A nanobody against a Dps-family protein from Nonomuraea

The site on this DNA-binding ferritin-like protein posed a problem of mixed chemistry. Its helices and loops put leucines and aromatic rings close beside acidic side chains, so a binder had to cover nonpolar surface without stripping water from charges it could not pair.

The target sequence: MSIRDIIEGKRQWRAHVARVKALPPDYEIVYKEIQRYFFKVGPVGLSDGSLLTGILDFFEEGVAAGKGVLELIGDDVAAFADDLIKDSPTYAELYQESISGKPGTAQK

The starting nanobody, numbered sequentially along its chain: EVQLVESGGGLVQAGGSLGLSCSASGLTFNSYMRGWYRQAPGKQREFVARILGRSATLYADTVKGRFTISRDNAKNTVYLQMNSLKPEDTAVYYCSSPYKFGENYWGQGTLVTVSS

Predicted structure:
Amino acid sequence: MSIRDIIEGKRQWRAHVARVKALPPDYEIVYKEIQRYFFKVGPVGLSDGSLLTGILDFFEEGVAAGKGVLELIGDDVAAFADDLIKDSPTYAELYQESISGKPGTAQK
Amino acid sequence: EVQLVESGGGLVQAGGSLGLSCSASGLTFNSYMRGWYRQAPGKQREFVARILGRSATLYADTVKGRFTISRDNAKNTVYLQMNSLKPEDTAVYYCSSPYKFGENYWGQGTLVTVSS
Repeated sequence: MSIRDIIEGKRQWRAHVARVKALPPDYEIVYKEIQRYFFKVGPVGLSDGSLLTGILDFFEEGVAAGKGVLELIGDDVAAFADDLIKDSPTYAELYQESISGKPGTAQK
Repeated sequence: EVQLVESGGGLVQAGGSLGLSCSASGLTFNSYMRGWYRQAPGKQREFVARILGRSATLYADTVKGRFTISRDNAKNTVYLQMNSLKPEDTAVYYCSSPYKFGENYWGQGTLVTVSS
């Protein structure tokens, strides 16, 4: 990873955080709960930002559609979050597979 | 590297239907976080529909009730079924997938022309 890549990553993260802070309060609360959950689980797609970008895009589209956050995702926030990562590996699972020498059924 | 390829565009009369598809290769995260956007000449690209995970969907008000987004996991493909087409639906339709914070992969686009 180059120095340029590190600087660009920090800029992208700050822009992402600014977008989250611009959300209505109900959306921001739910977004942060999902984010905290994902940091504990460690799904693939978390570290490069693709998972969180997809959620933020969806939330911003829901705001533009005039929906409340629970109207958009349903009343069960945990079920919504689990659905997003249900078919994806976690970093822990990928690490375990790498030291065992067995390729898993995890998606590439 | 992720590649998205749209297909199914063409010429259709108003009131008709057309199905678009977005095939993906190289995805390392299989969440099916795909969006459809469209851009008419001289206009900004606008949101059309998004699918997240298995069943979470959202549509722009201008297409709600007429367009349906769906997925086929076996083919790594997302579809946009467009019914009751209107001349104002004429645009190049693009598929997108999240890539990095604030960035998306984009396909090349497929042209849909709706004649009156």

All structures and outcomes here were computed predictions, with nothing measured at the bench. Each mutant was compared with the reference, the best design up to that point.

At the outset, the binder's CDR2 covered target Phe58 and Leu84, and its Arg50 formed a salt bridge with target Glu61. CDR1 lay against target Val44 and Leu51, while CDR3 reached toward target Trp13 and His16.

The first mutant carried Phe29Tyr, Ala56Ser and Tyr99Lys, and its complex was predicted to form more readily. In CDR1, Tyr29 kept the ring against target Val44 and Gly45, gave up Leu51 and Ser88, and gained a hydrogen bond to Asp48. Ser56 sat against target Phe58 and Phe80 as alanine had, and position 99 remained peripheral. No single change could be credited, but together they became the reference.

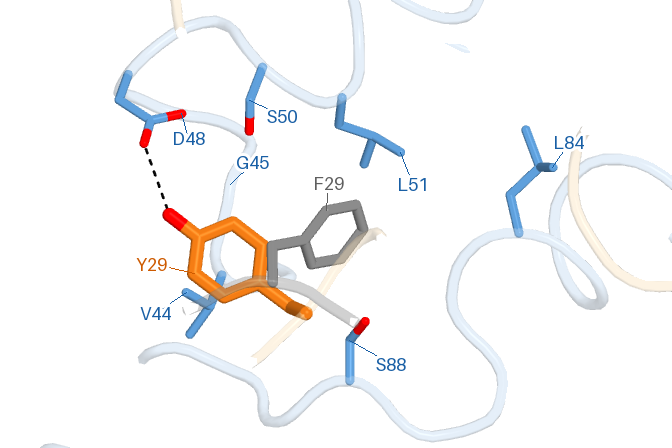
Phe29Tyr near target Val44, Gly45 and Asp48, with the old side chain gray, the new one orange and target residues blue. In every panel, a dashed line is a polar contact in that particular model; some don't hold up in repeat predictions, and the text doesn't count them.

After Leu52Phe, Leu58Met and Phe101Ala, the binder was expected to hold on far more loosely than the reference. It could not be placed with confidence. Alanine removed a CDR3 ring that had nestled among target Gln12, Trp13, His16 and Leu52, but both CDR2 leucines over target Phe58 had changed too, so the cause was unresolved.

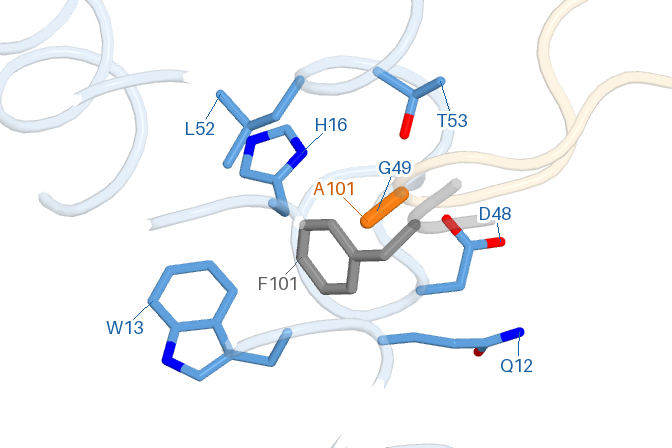
Phe101Ala, laid onto the earlier design's pose, near target Trp13, His16 and Leu52.

With Leu52Tyr, Ser55His and Thr57Trp in CDR2, predicted binding was greatly reduced. Tyr52 kept target Phe58 and Leu84 and hydrogen-bonded to the Phe58 backbone, but lost Ile55. His55 engaged target Asp83, and Trp57 found no stable partner. The contacts did not explain so large a loss, though crowding by three bulkier residues was plausible.

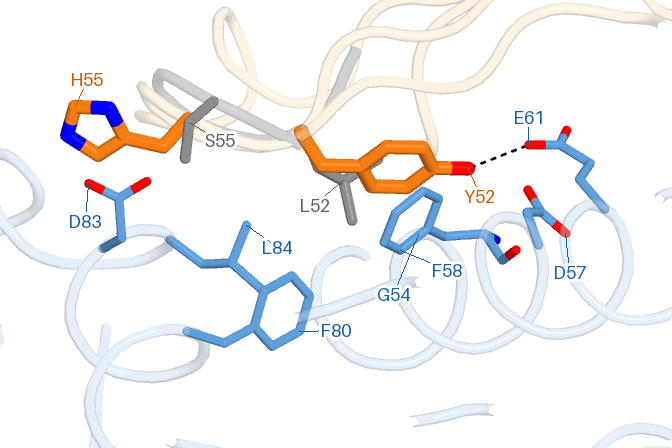
Leu52Tyr and Ser55His near target Phe58, Asp83 and Leu84.

With Tyr29Glu alone, the modelled complex formed about as readily, and tyrosine stayed. Glutamate lost the packing on target Val44 and the bond to Asp48, merely grazing Gly45 and Ser88. Neither tyrosine contact therefore seemed essential.

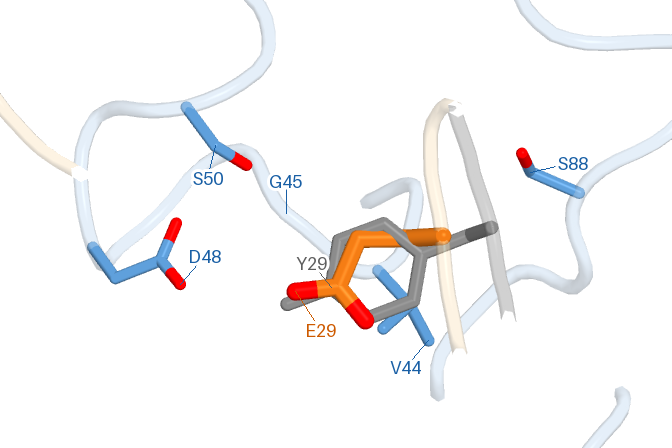
Tyr29Glu near target Val44, Gly45 and Asp48.

Met33Phe, Leu58Glu and Phe101Ser left the binder with a far looser predicted hold. No reliable pose emerged. Met33 had fitted against target Leu51 and Gly54, where a rigid ring might not; glutamate at 58 would have faced target Glu61; and serine could not replace the packing of Phe101. Any of these could have contributed.

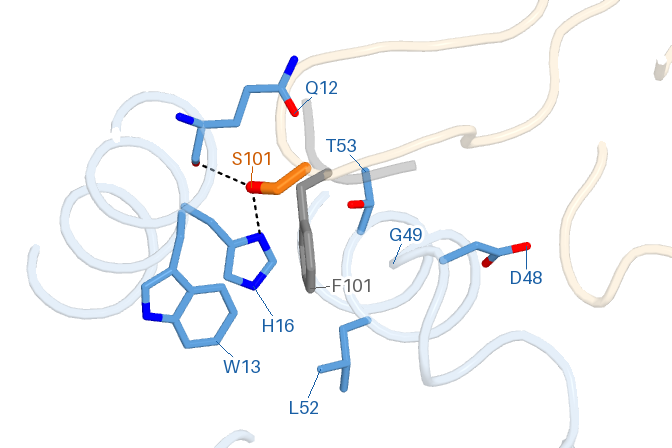
Phe101Ser near target Trp13, His16 and Leu52.

Leu58Ser by itself sharply reduced computed binding. This CDR2 leucine had spanned target Phe58, Glu61, Lys67 and Leu72. Serine hydrogen-bonded to Glu61 but no longer reached Lys67 or Leu72, and elsewhere binder Met33 left target Leu51. A small polar group was apparently a poor exchange for nonpolar bulk here.

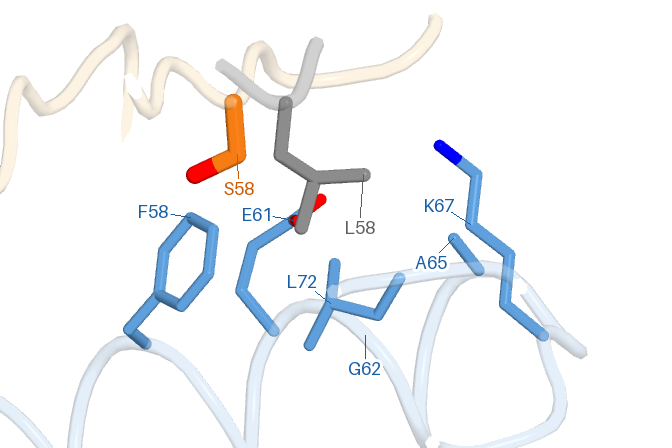
Leu58Ser near target Phe58, Glu61, Lys67 and Leu72.

With Glu103Gln in CDR3, the complex was predicted to form about as readily, and the change was not kept. It removed a charge near target Glu8 but also the hydrogen bond to Gln12, while binder Lys99 gained a backbone bond to target Ser50. These effects may have cancelled, or all been minor.

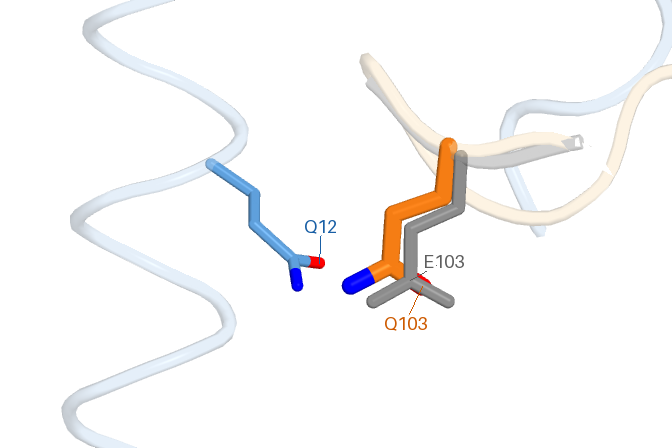
Glu103Gln beside target Gln12.

After Tyr29Trp, Pro98Ala and Phe101Tyr, the modelled hold was far looser. Trp29 kept target Val44 but traded Gly45 and Asp48 for Pro89 and Leu94. Ala98 lost proline's seat on target Ser50, Thr53 and Gly54, and Tyr101 lost Trp13, Asp48 and Leu52. CDR3 seemed to have been unseated, though no one change could be blamed.

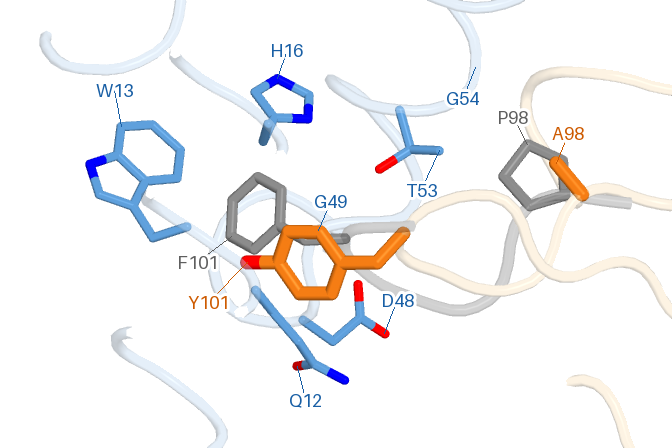
Phe101Tyr and Pro98Ala near target Trp13, His16, Thr53 and Gly54.

Arg54Ser left predicted binding essentially unchanged, so the reference stood. This CDR2 arginine had packed against target Asp83 and Lys86, bringing its positive charge near the lysine's. Serine preserved the backbone bond to Asp83 and added a side-chain bond, perhaps making up for the lost packing.

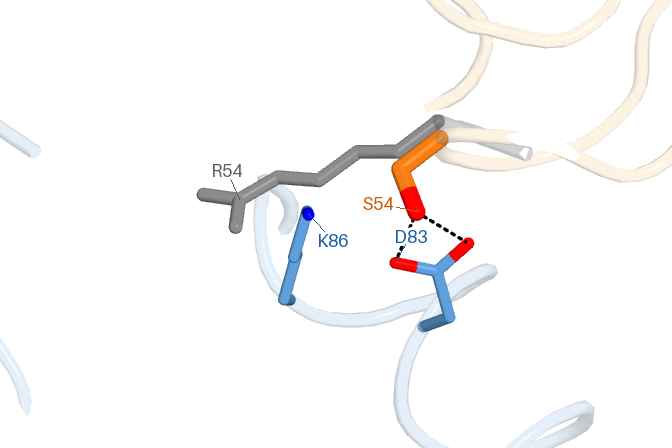
Arg54Ser beside target Asp83 and Lys86.

With Gly102Asn in CDR3, the complex was expected to form more readily. Glycine had only brushed target Arg19 and Thr53. Asparagine, whose amide both donates and accepts hydrogen bonds, bonded to target Gln12 and Arg19 and made a backbone bond to Thr53. Binder Glu103 released Gln12, while Asn104 gained target Asp57. This polar network probably explained the gain, and the mutant became the reference.

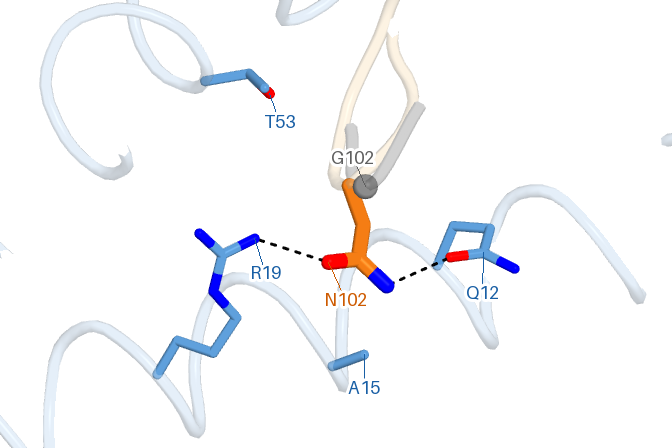
Gly102Asn near target Gln12, Arg19 and Thr53.

After Ser56Trp, the binder was predicted to hold on about as tightly, and serine was retained. The indole left target Phe58, kept Phe80, reached Ile73 and hydrogen-bonded to Asp83. This part of CDR2 evidently had room for a large ring but gained little from it.

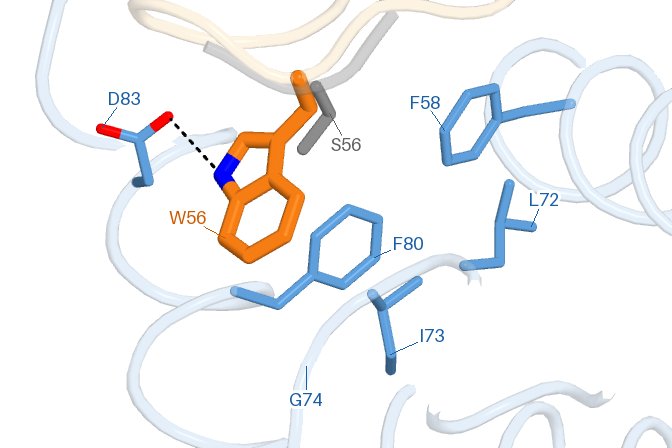
Ser56Trp near target Phe58, Ile73, Phe80 and Asp83.

Computed binding fell steeply with Tyr29Phe, Ser55Gly and Asn102Trp. Neither Phe29 nor Gly55 held a lasting contact. Trp102 lost asparagine's hydrogen bonds and moved onto target Trp13, His16, Gly49 and Leu52, the surface used by binder Phe101, which lost its packing on Asp48. Competition between the rings was a possible cause, though not isolated.

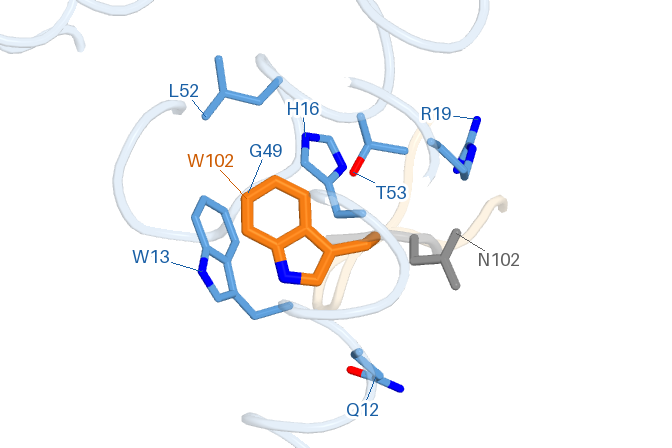
Asn102Trp near target Gln12, Trp13, His16 and Arg19.

With Thr28Tyr, Tyr32Leu and Leu58Ile, the modelled complex formed about as readily, and none was adopted. In CDR1, Tyr28 skimmed target Pro89, and position 32 shifted from Asp87 to Leu84. Ile58 preserved leucine's contacts with target Phe58, Glu61, Lys67 and Leu72, consistent with a need for aliphatic bulk.

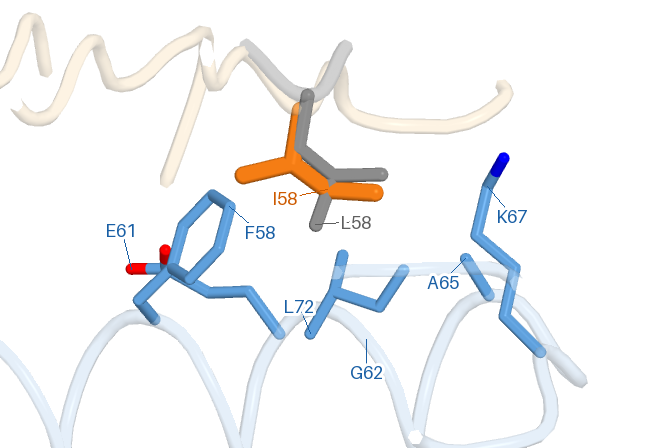
Leu58Ile near target Phe58, Glu61, Lys67 and Leu72.

Leu52Val, Thr57Tyr and Lys100Leu gave a predicted hold about as tight as that of the reference, which stayed. Val52 still covered target Phe58 and Leu84, exchanging Ile55 for Phe80, and position 57 remained marginal. Leu100 added packing on target Asp48 and kept the bond to Thr53, which came from the backbone and so did not need lysine.

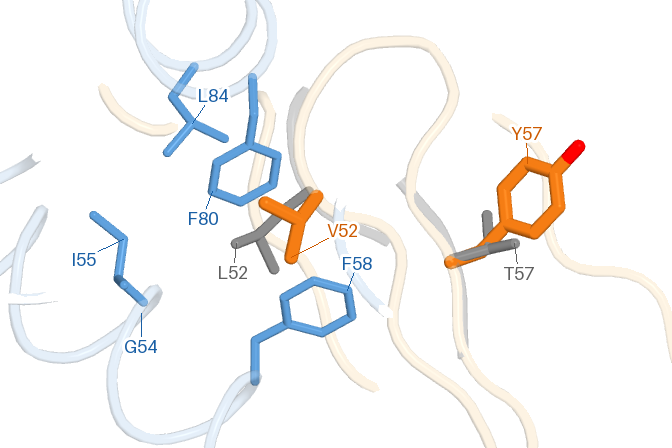
Leu52Val and Thr57Tyr near target Ile55, Phe58, Phe80 and Leu84.

With Ser56Gly, Lys100His and Phe101Thr, predicted binding was reduced. Gly56 lost target Phe58 and Phe80, while His100 kept the backbone bond to Thr53. Thr101 still touched target Trp13 and His16 but lost Asp48, Gly49 and Leu52. Lost packing at 56, 101 or both probably outweighed the new bonds from binder Asn102 to the target helix.

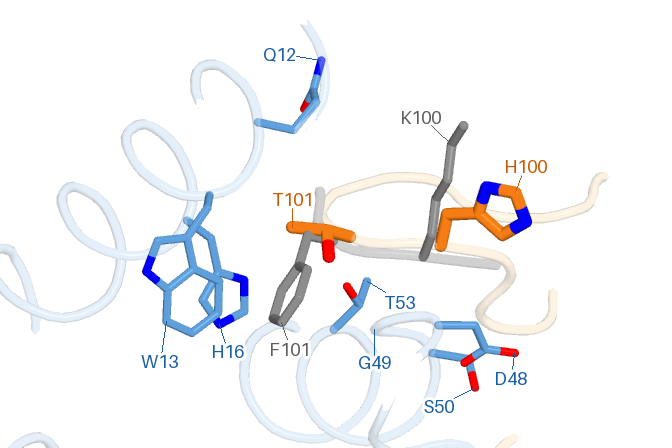
Phe101Thr and Lys100His near target Trp13, His16, Asp48 and Thr53.

With Pro98Leu alone, the complex was expected to form less readily. Leucine kept target Ser50 and Thr53 but lost Gly54. CDR1 contacts shifted too, with binder Met33 leaving target Leu51 and Tyr32 moving onto Val44. Proline's compact, rigid ring may have set how the binder sat against this helix.

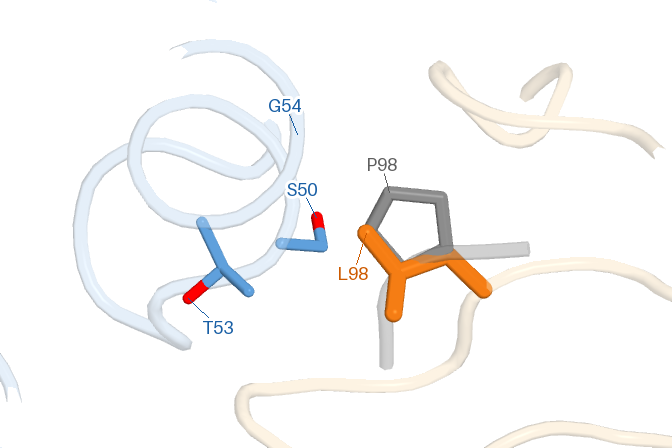
Pro98Leu near target Ser50, Thr53 and Gly54.

After Pro98Ser, the computed hold was far looser. Serine only glanced off target Ser50, CDR1 shifted similarly, and binder Leu58 lost target Phe58. Leucine had presumably preserved some of proline's packing, whereas serine, like alanine earlier, offered neither that packing nor the backbone restraint.

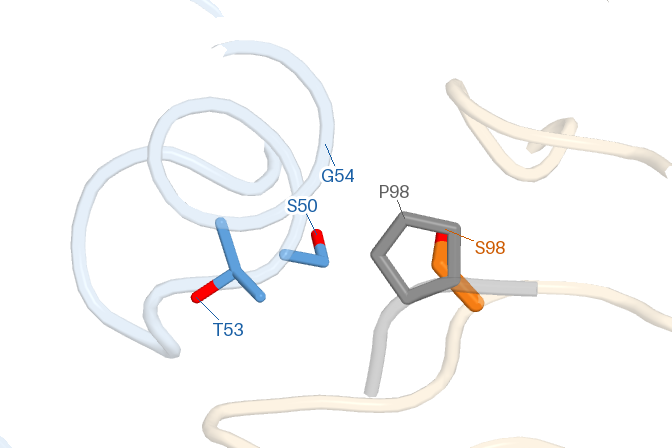
Pro98Ser near target Ser50, Thr53 and Gly54.

Modelled binding declined with Tyr29Arg, Leu52Phe and Gly53Leu. Arg29 left target Val44 for Ser88, and Phe52 traded Ile55 for Phe80. Leu53 packed on target Asp83 and Leu84, but neighboring binder Arg54 lost its backbone bond to Asp83. Added bulk may have distorted CDR2, although the changes were not separated.

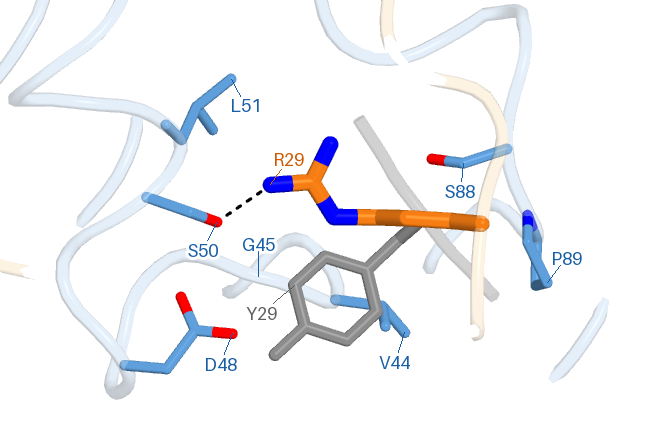
Tyr29Arg near target Val44, Gly45 and Ser88.

The best design overall was the Gly102Asn mutant, which also carried Phe29Tyr, Ala56Ser and Tyr99Lys. It was predicted to bind far better than the starting nanobody, with a confidently modelled interface.

Its sequence: EVQLVESGGGLVQAGGSLGLSCSASGLTYNSYMRGWYRQAPGKQREFVARILGRSSTLYADTVKGRFTISRDNAKNTVYLQMNSLKPEDTAVYYCSSPKKFNENYWGQGTLVTVSS

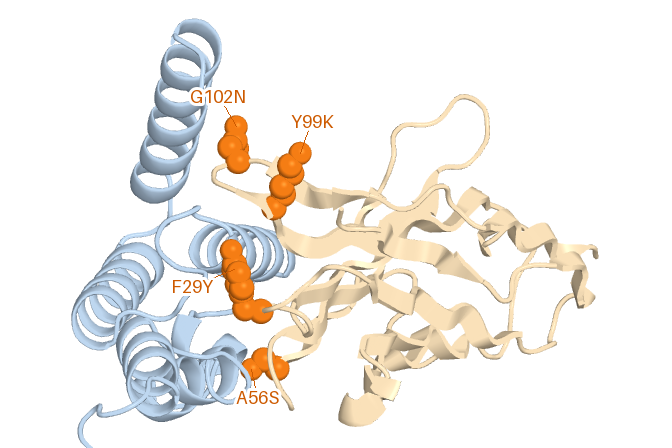
The whole final complex, with the target pale blue, the binder pale orange and side chains that differ from the start as orange spheres.

For this target, the predictions favored a closely fitted nonpolar core with polar partners around it. The clearest preferences, from single changes, were proline at binder position 98 against target Ser50, Thr53 and Gly54; a branched aliphatic residue at 58 across target Phe58 and Leu72; and asparagine at 102 to bond with target Gln12 and Arg19. Phenylalanine at 101, against target Trp13 and His16, and leucine or valine at 52, over target Phe58 and Leu84, also appeared favored, though these positions were only changed in combinations. Binder Met33 on target Leu51 and the Arg50 salt bridge to target Glu61 completed the core, but neither was tested alone.

Binder positions 29, 54, 56 and 103 each tolerated a substitution without gain. The predictions argued against serine at 58 and against replacing Pro98, and more tentatively against replacing Phe101 or putting large rings at 52 or 102. A new hydrogen bond seemed to help where it added to the existing packing, but did not repay the loss of that packing.